# Minibinder design against a transcriptional regulator

Target sequence: MRPDTAVATTQEPRQNADNGFDTWRALQKATDKKRADILADIVGHPKGMPSVEELEYMNPPLSDDAIRRHLKTLEGVDVVREREFEPGERLRDYPYKFYELTETARDLFDRNGLFPEDAWRRQYRAVEKTARIREIEEMPRPET

Starting binder, 91 residues: QEESEEEGELTPEEQRRAQELMEQIHEIFPQRFENRLRRYQQIIRESSGEEAEELREILEEMEEDFEEYKRRQRNTNVIYEDLERDFPRRQ

Here is the predicted structure of the unmutated complex.
């Protein structure tokens, strides 16, 4: 039996004392129409930490899989990070993974006037939401 | 020397790549804001009564947000400075 070659990814674990943040790569990855829309919704979210389900609702043309791939790309350049409830904290039938800007990315964006928070929060708040999306929006987010 | 040797100037190729990225940033981000704004304009056209009036007030604020965003983009060169400072000199 031959294991599927899952990955050629030799990405090293994050054990650096220096943060290794690459501003050039971060801005390149953020400068894509779909990823910019996703980042805008992360910034505009009332808790700054949407789930994939919320992001999919806000971005109708994008599939669940496409959103996850974009988030993975943004995680790879340390612009976004995933937060996850422990198994015992999960609510049945509700999301348990959420995504927020890293502090480094927020600082980079703020310095450069990218993704102004007040403006995107206004747009996000104005979208009419279903009862389910409002419930998810109001859920507490995972703590550190 | 006089200037910080740590920062060195970008090569002509690096300057070109930084300029191209800055142009994409200045084009794409306002476009995404405007794209979302257009969706609200469409929603308001399809709404009526008190709901439409409330959405109209929000839309006016969003239009002001868009103009402020464009103004900030025109008045700053901060993105280029960040790229120049942090241009990958080593991978």
């Amino acid at each position: 039996m031959r294991p599927d070659t899952a990955v050629a990814t030799t990405q090293e674990p994050r054990q650096n004392a220096d943060n290794g943040f690459d501003t050039w790569r971060a801005l390149q990855k953020a400068t894509d129409k779909k990823r910019a829309d996703i980042l805008a919704d992360i910034v505009g979210h009332p808790k700054g930490m949407p789930s994939v389900e919320e992001l999919e609702y806000m971005n109708p043309p994008l599939s669940d899989d496409a959103i996850r791939r974009h988030l993975k790309t943004l995680e790879g350049v340390d612009v976004v990070r995933e937060r996850e409830f422990e198994p015992g904290e999960r609510l049945r039938d509700y999301p348990y993974k959420f995504y927020e800007l890293t502090e480094t990315a927020r600082d980079l964006f703020d310095r450069n006037g990218l993704f102004p928070e007040d403006a995107w929060r206004r747009q996000y708040r104005a979208v009419e939401k279903t009862a389910r999306i409002r419930e998810i929006e109001e859920m507490p987010r995972p703590e550190t | 020397q006089e200037e910080s040797e740590e920062e060195g100037e970008l090569t002509p190729e690096e300057q070109r790549r930084a300029q191209e990225l800055m142009e994409q940033i200045h084009e794409i981000f306002p476009q995404r804001f405007e794209n979302r704004l257009r969706r609200y304009q469409q929603i308001i056209r399809e709404s009526s009564g008190e709901e439409a009036e409330e959405l109209r007030e929000i839309l006016e604020e969003m239009e002001e947000d868009f103009e402020e965003y464009k103004r900030r983009q025109r008045n700053t060169n901060v993105i280029y400075e960040d790229l120049e400072r942090d241009f990958p000199r080593r991978q």

The site on this transcriptional regulator combined a largely helical stretch from Thr23 to Asp41 with a helix, loop and helix running from Leu108 to Val127. The binder faced it mainly with its second, third and fourth helices. Every structure and binding effect here was computed, not measured. Each round mutated the baseline, the best binder up to that point.

## Round 1

Isoleucine 79, in the binder's fourth helix, was changed to leucine. It had packed against target Asn112 and made a backbone hydrogen bond to it. The mutation was predicted to favor complex formation and joined the baseline.

Leucine kept both interactions, while binder Phe33 gained a backbone hydrogen bond to target Gln123. Moving the side chain's branch away from the backbone may have suited the helix, but the contacts offered no clear explanation.

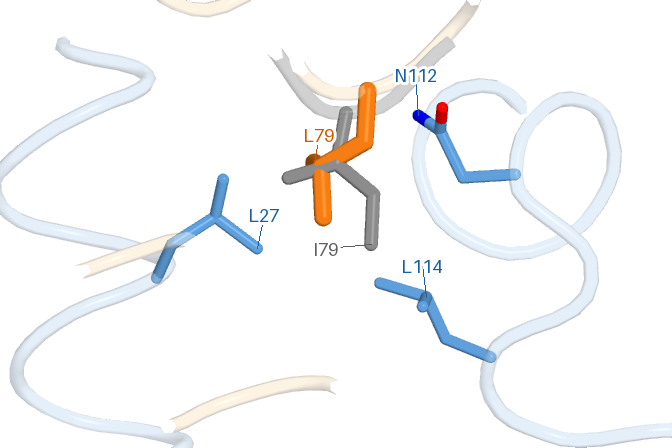
Isoleucine 79 to leucine near target Leu27, Asn112 and Leu114, with the old side chain gray, the new one orange and target residues blue. Throughout, dashed lines are the polar contacts of just the one model drawn; a bond that most other predictions lack is treated as absent in the text.

## Round 2

The second helix took glutamate 13 to phenylalanine, arginine 17 to glutamate and methionine 22 to histidine. Only Arg17 had steadily touched the target, at Trp24. The variant's predicted affinity fell far below the baseline's.

Glu17 still met target Trp24 and hydrogen-bonded to target Gln28, while Phe13 and His22 found no steady partner. Binder Leu21, Ile25 and Ile28 each lost some packing, suggesting a less well seated helix, though no single mutation could be blamed.

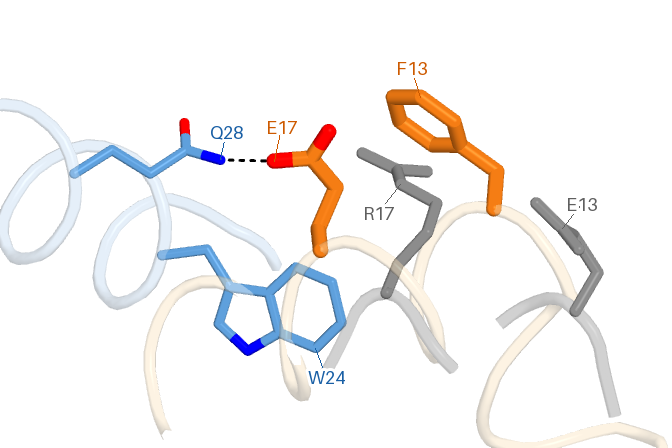
Arginine 17 to glutamate and glutamate 13 to phenylalanine, with target Trp24 and Gln28.

## Round 3

Phenylalanine 33, in the second helix, was changed to alanine. It had lain against target Ala119, Trp120 and Gln123, with a backbone hydrogen bond to the last. The computed verdict was a loss.

Alanine reached only target Trp120. A methyl group probably left uncovered much of the surface that the ring had buried.

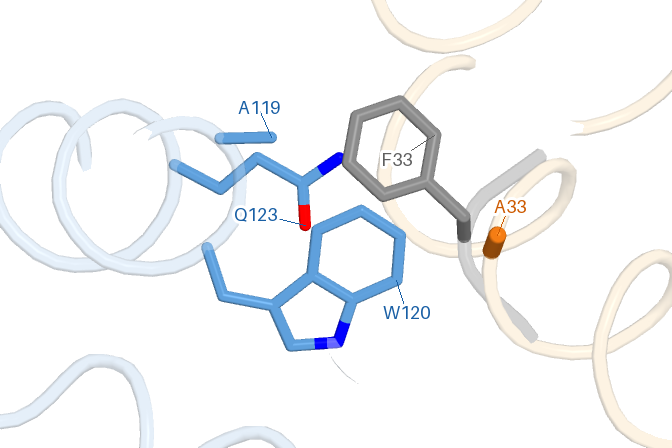
Phenylalanine 33 to alanine, with target Ala119, Trp120 and Gln123.

## Round 4

Leucine 83, in the fourth helix, was changed to phenylalanine. It had packed on target Trp24 and shared a backbone hydrogen bond with it. Predicted binding dropped sharply.

The ring touched target Trp24 and Leu27, but the hydrogen bond was gone. Although still hydrophobic, the larger, flatter side chain may have kept the backbone from approaching closely.

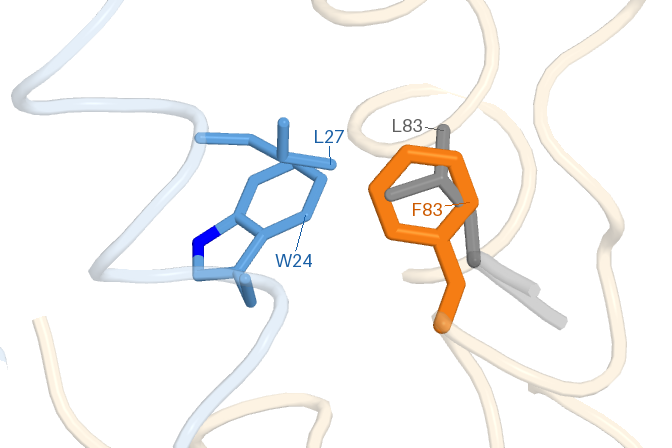
Leucine 83 to phenylalanine, with target Trp24 and Leu27.

## Round 5

This round combined phenylalanine 29 to valine, valine 78 to alanine and aspartate 86 to glutamate. Phe29, in the second helix, had nestled among target Ala30, Thr31, Ala36, Leu114 and Phe115. In the fourth helix, Val78 had touched target Arg111 and Asp86 had hydrogen-bonded to target Thr23. With these introduced, modelled binding declined steeply.

The binder could not be placed reliably, so its new contacts were unknown. Removing a ring that bridged both stretches of the site was a plausible cause, but was not tested alone.

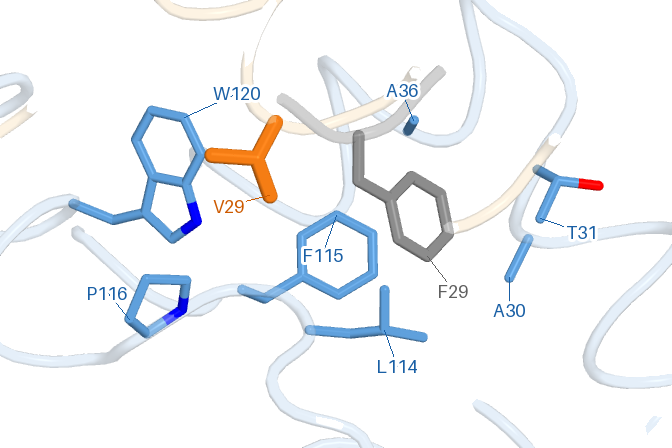
Phenylalanine 29 to valine, with target Ala30, Thr31, Ala36, Leu114, Phe115, Pro116 and Trp120.

## Round 6

Tyrosine 69, in the third helix, was changed to isoleucine. It had rested on target Leu114 and Pro116 and hydrogen-bonded to the Leu114 backbone. Computationally, the variant bound comparably to the baseline, which was kept.

Isoleucine retained only the contact with target Pro116. Binder Arg36 gained a hydrogen bond to target Gln123 as binder Phe33 lost its hold there. In this background, the gains and losses may have balanced.

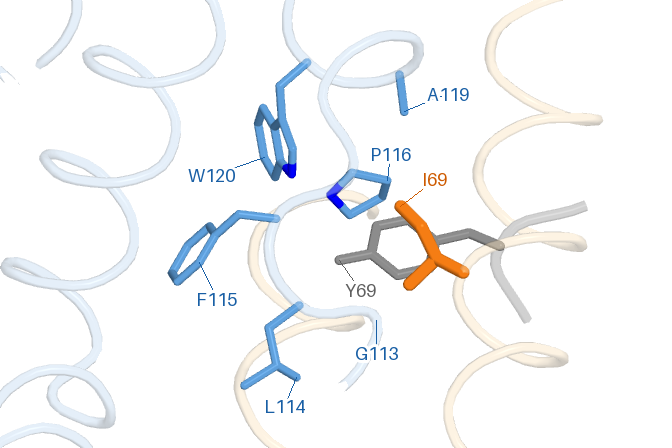
Tyrosine 69 to isoleucine, with target Gly113, Leu114, Phe115, Pro116, Ala119 and Trp120.

## Round 7

The mutations were phenylalanine 29 to tyrosine, glutamine 31 to tyrosine and proline 88 to isoleucine. Phe29 had occupied the pocket beside target Leu114 and Phe115, Gln31 in the same helix had grazed target Lys33, and Pro88, in the tail, had touched target Trp24. Together they were predicted to strongly disfavor complex formation.

The binder shifted. Tyr29 left the pocket for target Trp120, Tyr31 leaned on target Lys33, and Ile88 made no steady contact. A hydroxyl may have fitted poorly in that mostly nonpolar pocket, although the other mutations could have contributed.

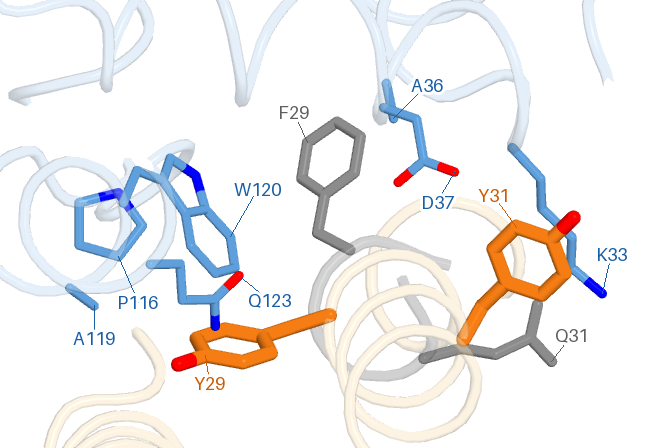
Phenylalanine 29 and glutamine 31 each to tyrosine, with target Lys33, Ala36, Asp37, Pro116, Ala119, Trp120 and Gln123.

## Round 8

Glutamine 24 went to asparagine, glutamate 61 to alanine and aspartate 65 to glutamate. Gln24, in the second helix, had brushed target Thr31. Both acids, in the third helix, had formed salt bridges with target Arg122, and Asp65 had also touched target Ala119. Predicted affinity decreased greatly relative to the baseline.

Asn24 remained peripheral. Ala61 still touched target Arg122 but could not pair with its charge, whereas Glu65 kept a salt bridge. These modest contact changes did not readily explain so large a loss.

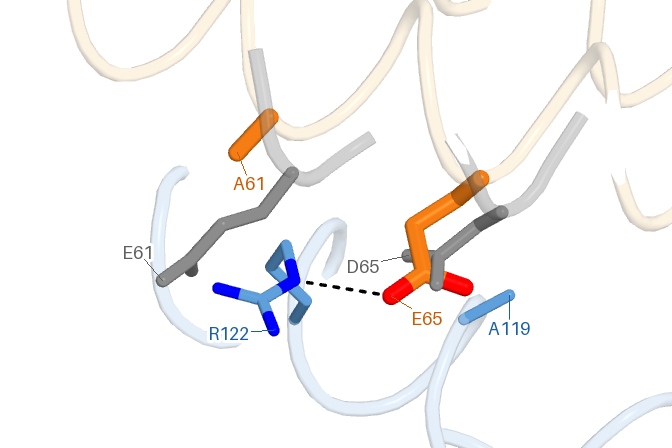
Aspartate 65 to glutamate and glutamate 61 to alanine, with target Ala119 and Arg122.

## Round 9

Arginine 32, in the second helix, was changed to phenylalanine. It had formed a salt bridge with target Asp37 while lying against the likewise positive target Lys33. The prediction was a heavy loss.

The ring settled among target Ala36, Asp37, Ala40, Phe115 and Trp120, and the binder moved, with its Phe29 and Phe33 each giving up some contact. New packing and relief from charge repulsion apparently could not repay the lost salt bridge and disturbed fit.

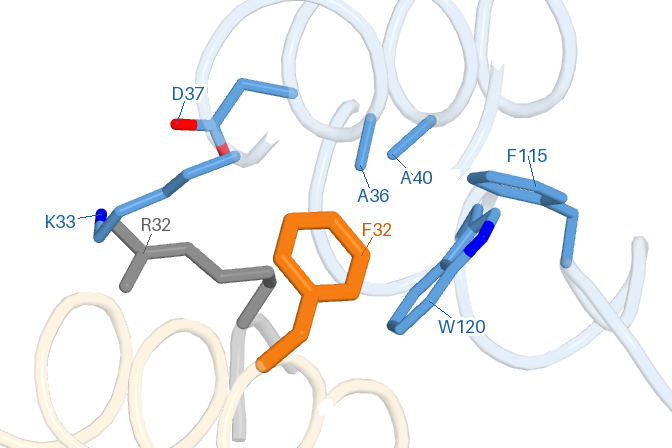
Arginine 32 to phenylalanine, with target Lys33, Ala36, Asp37, Ala40, Phe115 and Trp120.

## Round 10

This round combined arginine 36 to tyrosine, valine 78 to serine and phenylalanine 87 to tryptophan. Arg36, in the second helix, had paired with target Asp41 and packed on target Trp120 and Gln123. Val78 had touched target Arg111, and Phe87, in the tail, target Trp24. Predicted binding rose, and all three mutations entered the baseline.

Tyr36 lay against target Gln123 and Val127, Ser78 hydrogen-bonded to target Asn112 and the Arg111 backbone, and Trp87 stayed on target Trp24. Binder Arg32 left target Lys33 to pack on target Asp37 and Ala40. The new hydrogen bonds and reduced repulsion may both have helped, but the mutations were never separated.

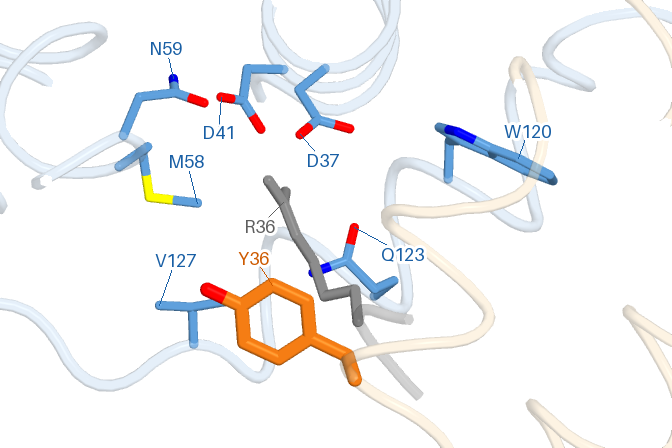
Arginine 36 to tyrosine, with target Asp37, Asp41, Met58, Asn59, Trp120, Gln123 and Val127.

## Round 11

Glutamine 24 went to arginine, glutamate 61 to glutamine and aspartate 86 to asparagine. Gln24 had skimmed target Thr31, Glu61 had packed on target Arg122, and Asp86 had hydrogen-bonded to target Thr23. When these were introduced, modelled binding held steady, and the baseline stood.

Each new residue kept its neighbor, though Asn86 lost the hydrogen bond. That bond appeared dispensable, unless the other mutations masked its loss.

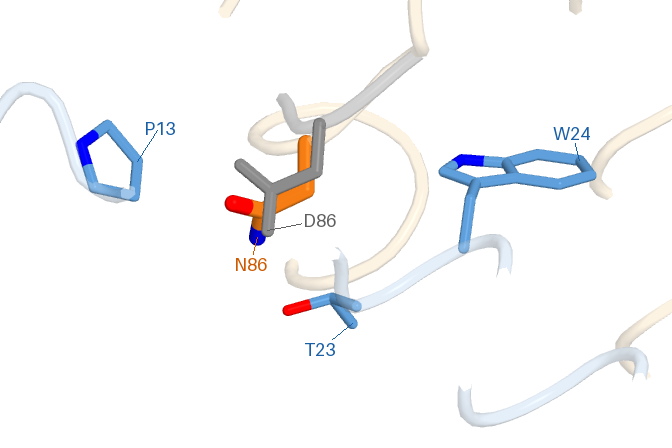
Aspartate 86 to asparagine, with target Pro13, Thr23 and Trp24.

## Round 12

Glutamine 24 to arginine was tried alone, at a position that had only lightly touched target Thr31. In the model, the variant bound about as well as the baseline and was not retained.

Arg24 packed on target Thr31 and hydrogen-bonded to its backbone, while binder Arg72 lost a hydrogen bond to the target Asp110 backbone. The changes may have canceled, or a bond at the interface's edge may have been worth little.

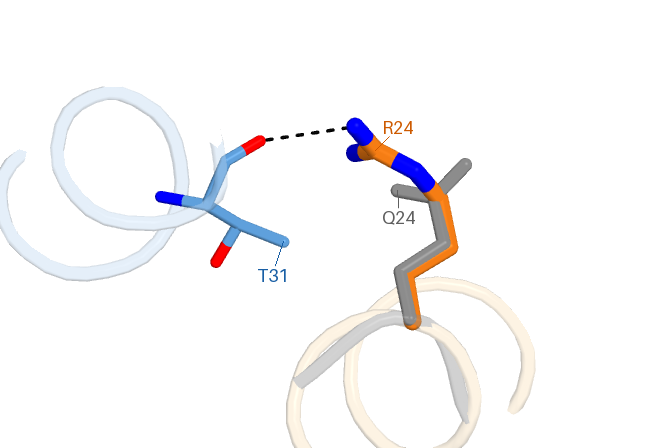
Glutamine 24 to arginine, with target Thr31.

## Round 13

Glutamate 61 to glutamine was also tried alone. In this baseline, Glu61 had rested on target Arg122 without a salt bridge. The mutation was predicted to leave complex formation essentially unaffected and was not adopted.

The similarly sized glutamine packed on the same residue, suggesting that a negative charge was unnecessary here in this background.

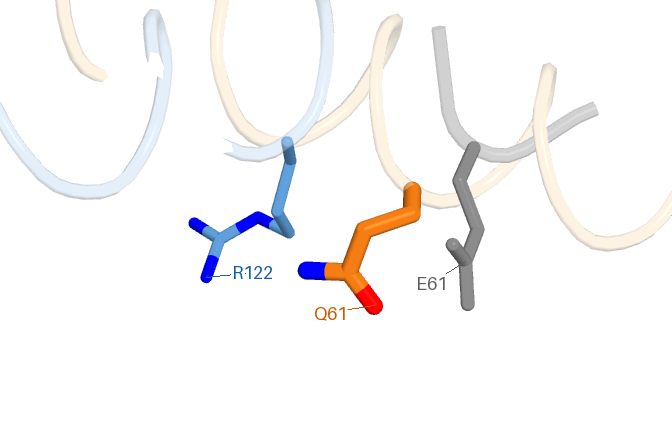
Glutamate 61 to glutamine, with target Arg122.

## Round 14

Tyrosine 40, in the second helix, was changed to valine. It had covered target Ala126 and hydrogen-bonded to its backbone. The variant's computed affinity was much lower than the baseline's.

Valine scarcely reached target Ala126, and binder Ile25 and Phe29 lost packing around target Leu27, Ala30 and Thr31. Tyrosine's length and hydroxyl probably anchored this end of the helix and steadied the rest.

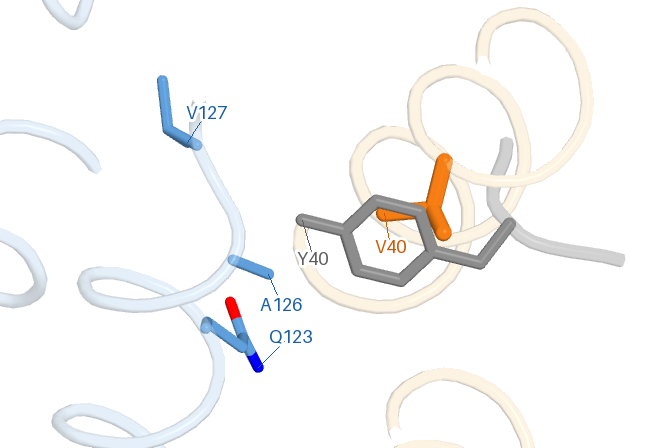
Tyrosine 40 to valine, with target Gln123, Ala126 and Val127.

## Round 15

Leucine 83 was changed to glutamate. It had packed on target Trp24 and Leu27, with a backbone hydrogen bond to Trp24. The modelled result was a severe loss.

No dependable binding arrangement emerged. Placing a carboxylate against this hydrophobic patch probably meant stripping away its water with no opposite charge to compensate.

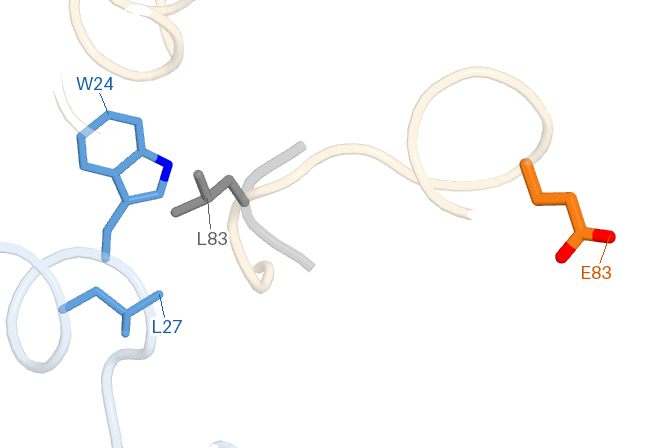
Leucine 83 to glutamate, superimposed on the baseline's pose, with target Trp24 and Leu27.

## Round 16

The mutations were tyrosine 36 to phenylalanine, tyrosine 40 to histidine and leucine 83 to phenylalanine. Tyr36 had touched target Gln123 and Val127, Tyr40 had hydrogen-bonded to the target Ala126 backbone, and Leu83 had sat on target Trp24 and Leu27. Predicted binding dropped steeply.

The binder shifted, with Phe36 meeting target Gln123 and Ala126. His40 still touched target Ala126 and Phe83 spread to target Thr23, but neither kept its predecessor's hydrogen bond. Round 4 made Phe83 a suspect, although the other mutations were not cleared.

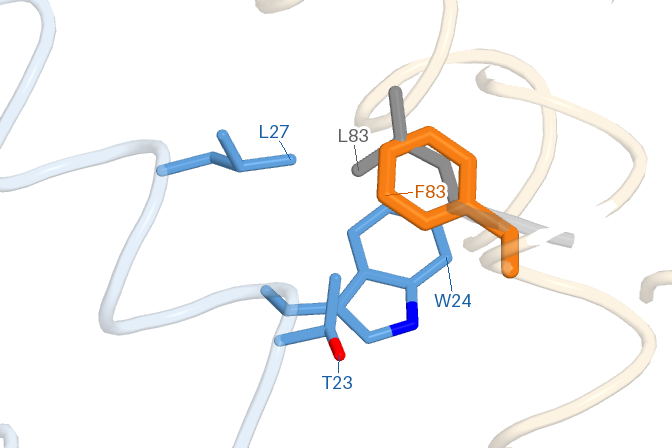
Leucine 83 to phenylalanine, with target Thr23, Trp24 and Leu27.

## Round 17

Tyrosine 69 to isoleucine was repeated on the newer baseline, where the tyrosine had packed on target Pro116 and Trp120. With it introduced, predicted binding declined.

Isoleucine kept both contacts and added target Ala119, but binder Ile58, Glu61 and Met62 lost packing on target Ala126, Arg122 and Gln123, respectively. The third helix may have tilted away. Given the neutral result in round 6, the effect seemed to depend on the surrounding design.

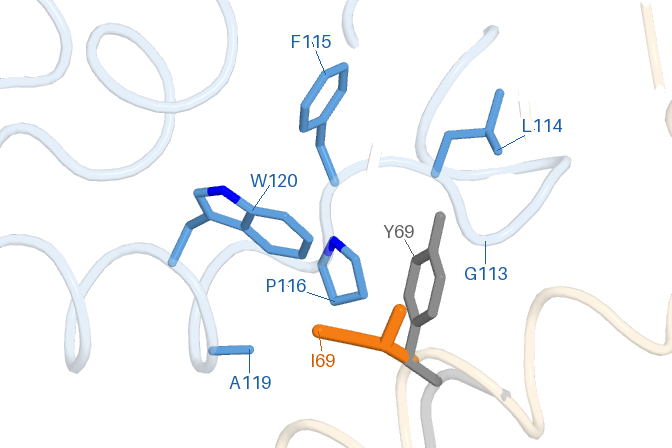
Tyrosine 69 to isoleucine, with target Gly113, Leu114, Phe115, Pro116, Ala119 and Trp120.

## The final design and what the target wants

The best design came from round 10 and carried isoleucine 79 to leucine, arginine 36 to tyrosine, valine 78 to serine and phenylalanine 87 to tryptophan. It was predicted to bind better than the starting binder, with a confidently modelled interface.

Final sequence: QEESEEEGELTPEEQRRAQELMEQIHEIFPQRFENYLRRYQQIIRESSGEEAEELREILEEMEEDFEEYKRRQRNTNSLYEDLERDWPRRQ

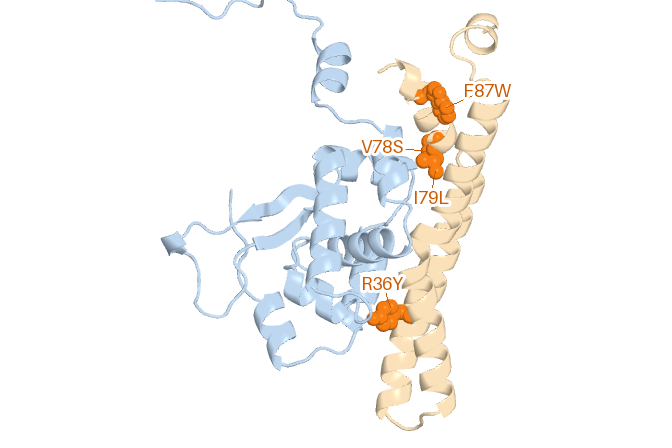
The final complex, with the target pale blue, the binder pale orange and side chains that differ from the start as orange spheres.

The predictions favored a second helix carrying large side chains: Phe33 against target Ala119 and Trp120, and Tyr40 reaching the target Ala126 backbone. They favored arginine at binder position 32, which ended up paired with target Asp37 and Asp41. Phe29, beside target Leu114 and Phe115, also appeared important, though it was only replaced alongside other mutations.

In the fourth helix, the predictions favored leucine at 83, against target Trp24 and Leu27, and at 79, beside target Asn112. Binder Tyr36, Ser78 and Trp87 were supported as a set, and Tyr69 was the safer choice over target Pro116. Binder positions 24, 61 and 86 tolerated arginine, glutamine and asparagine, respectively.

The changes to avoid, according to the predictions, were shrinking the binder's aromatic anchors, replacing Arg32 with a hydrophobic ring, and putting a ring or a negative charge at position 83.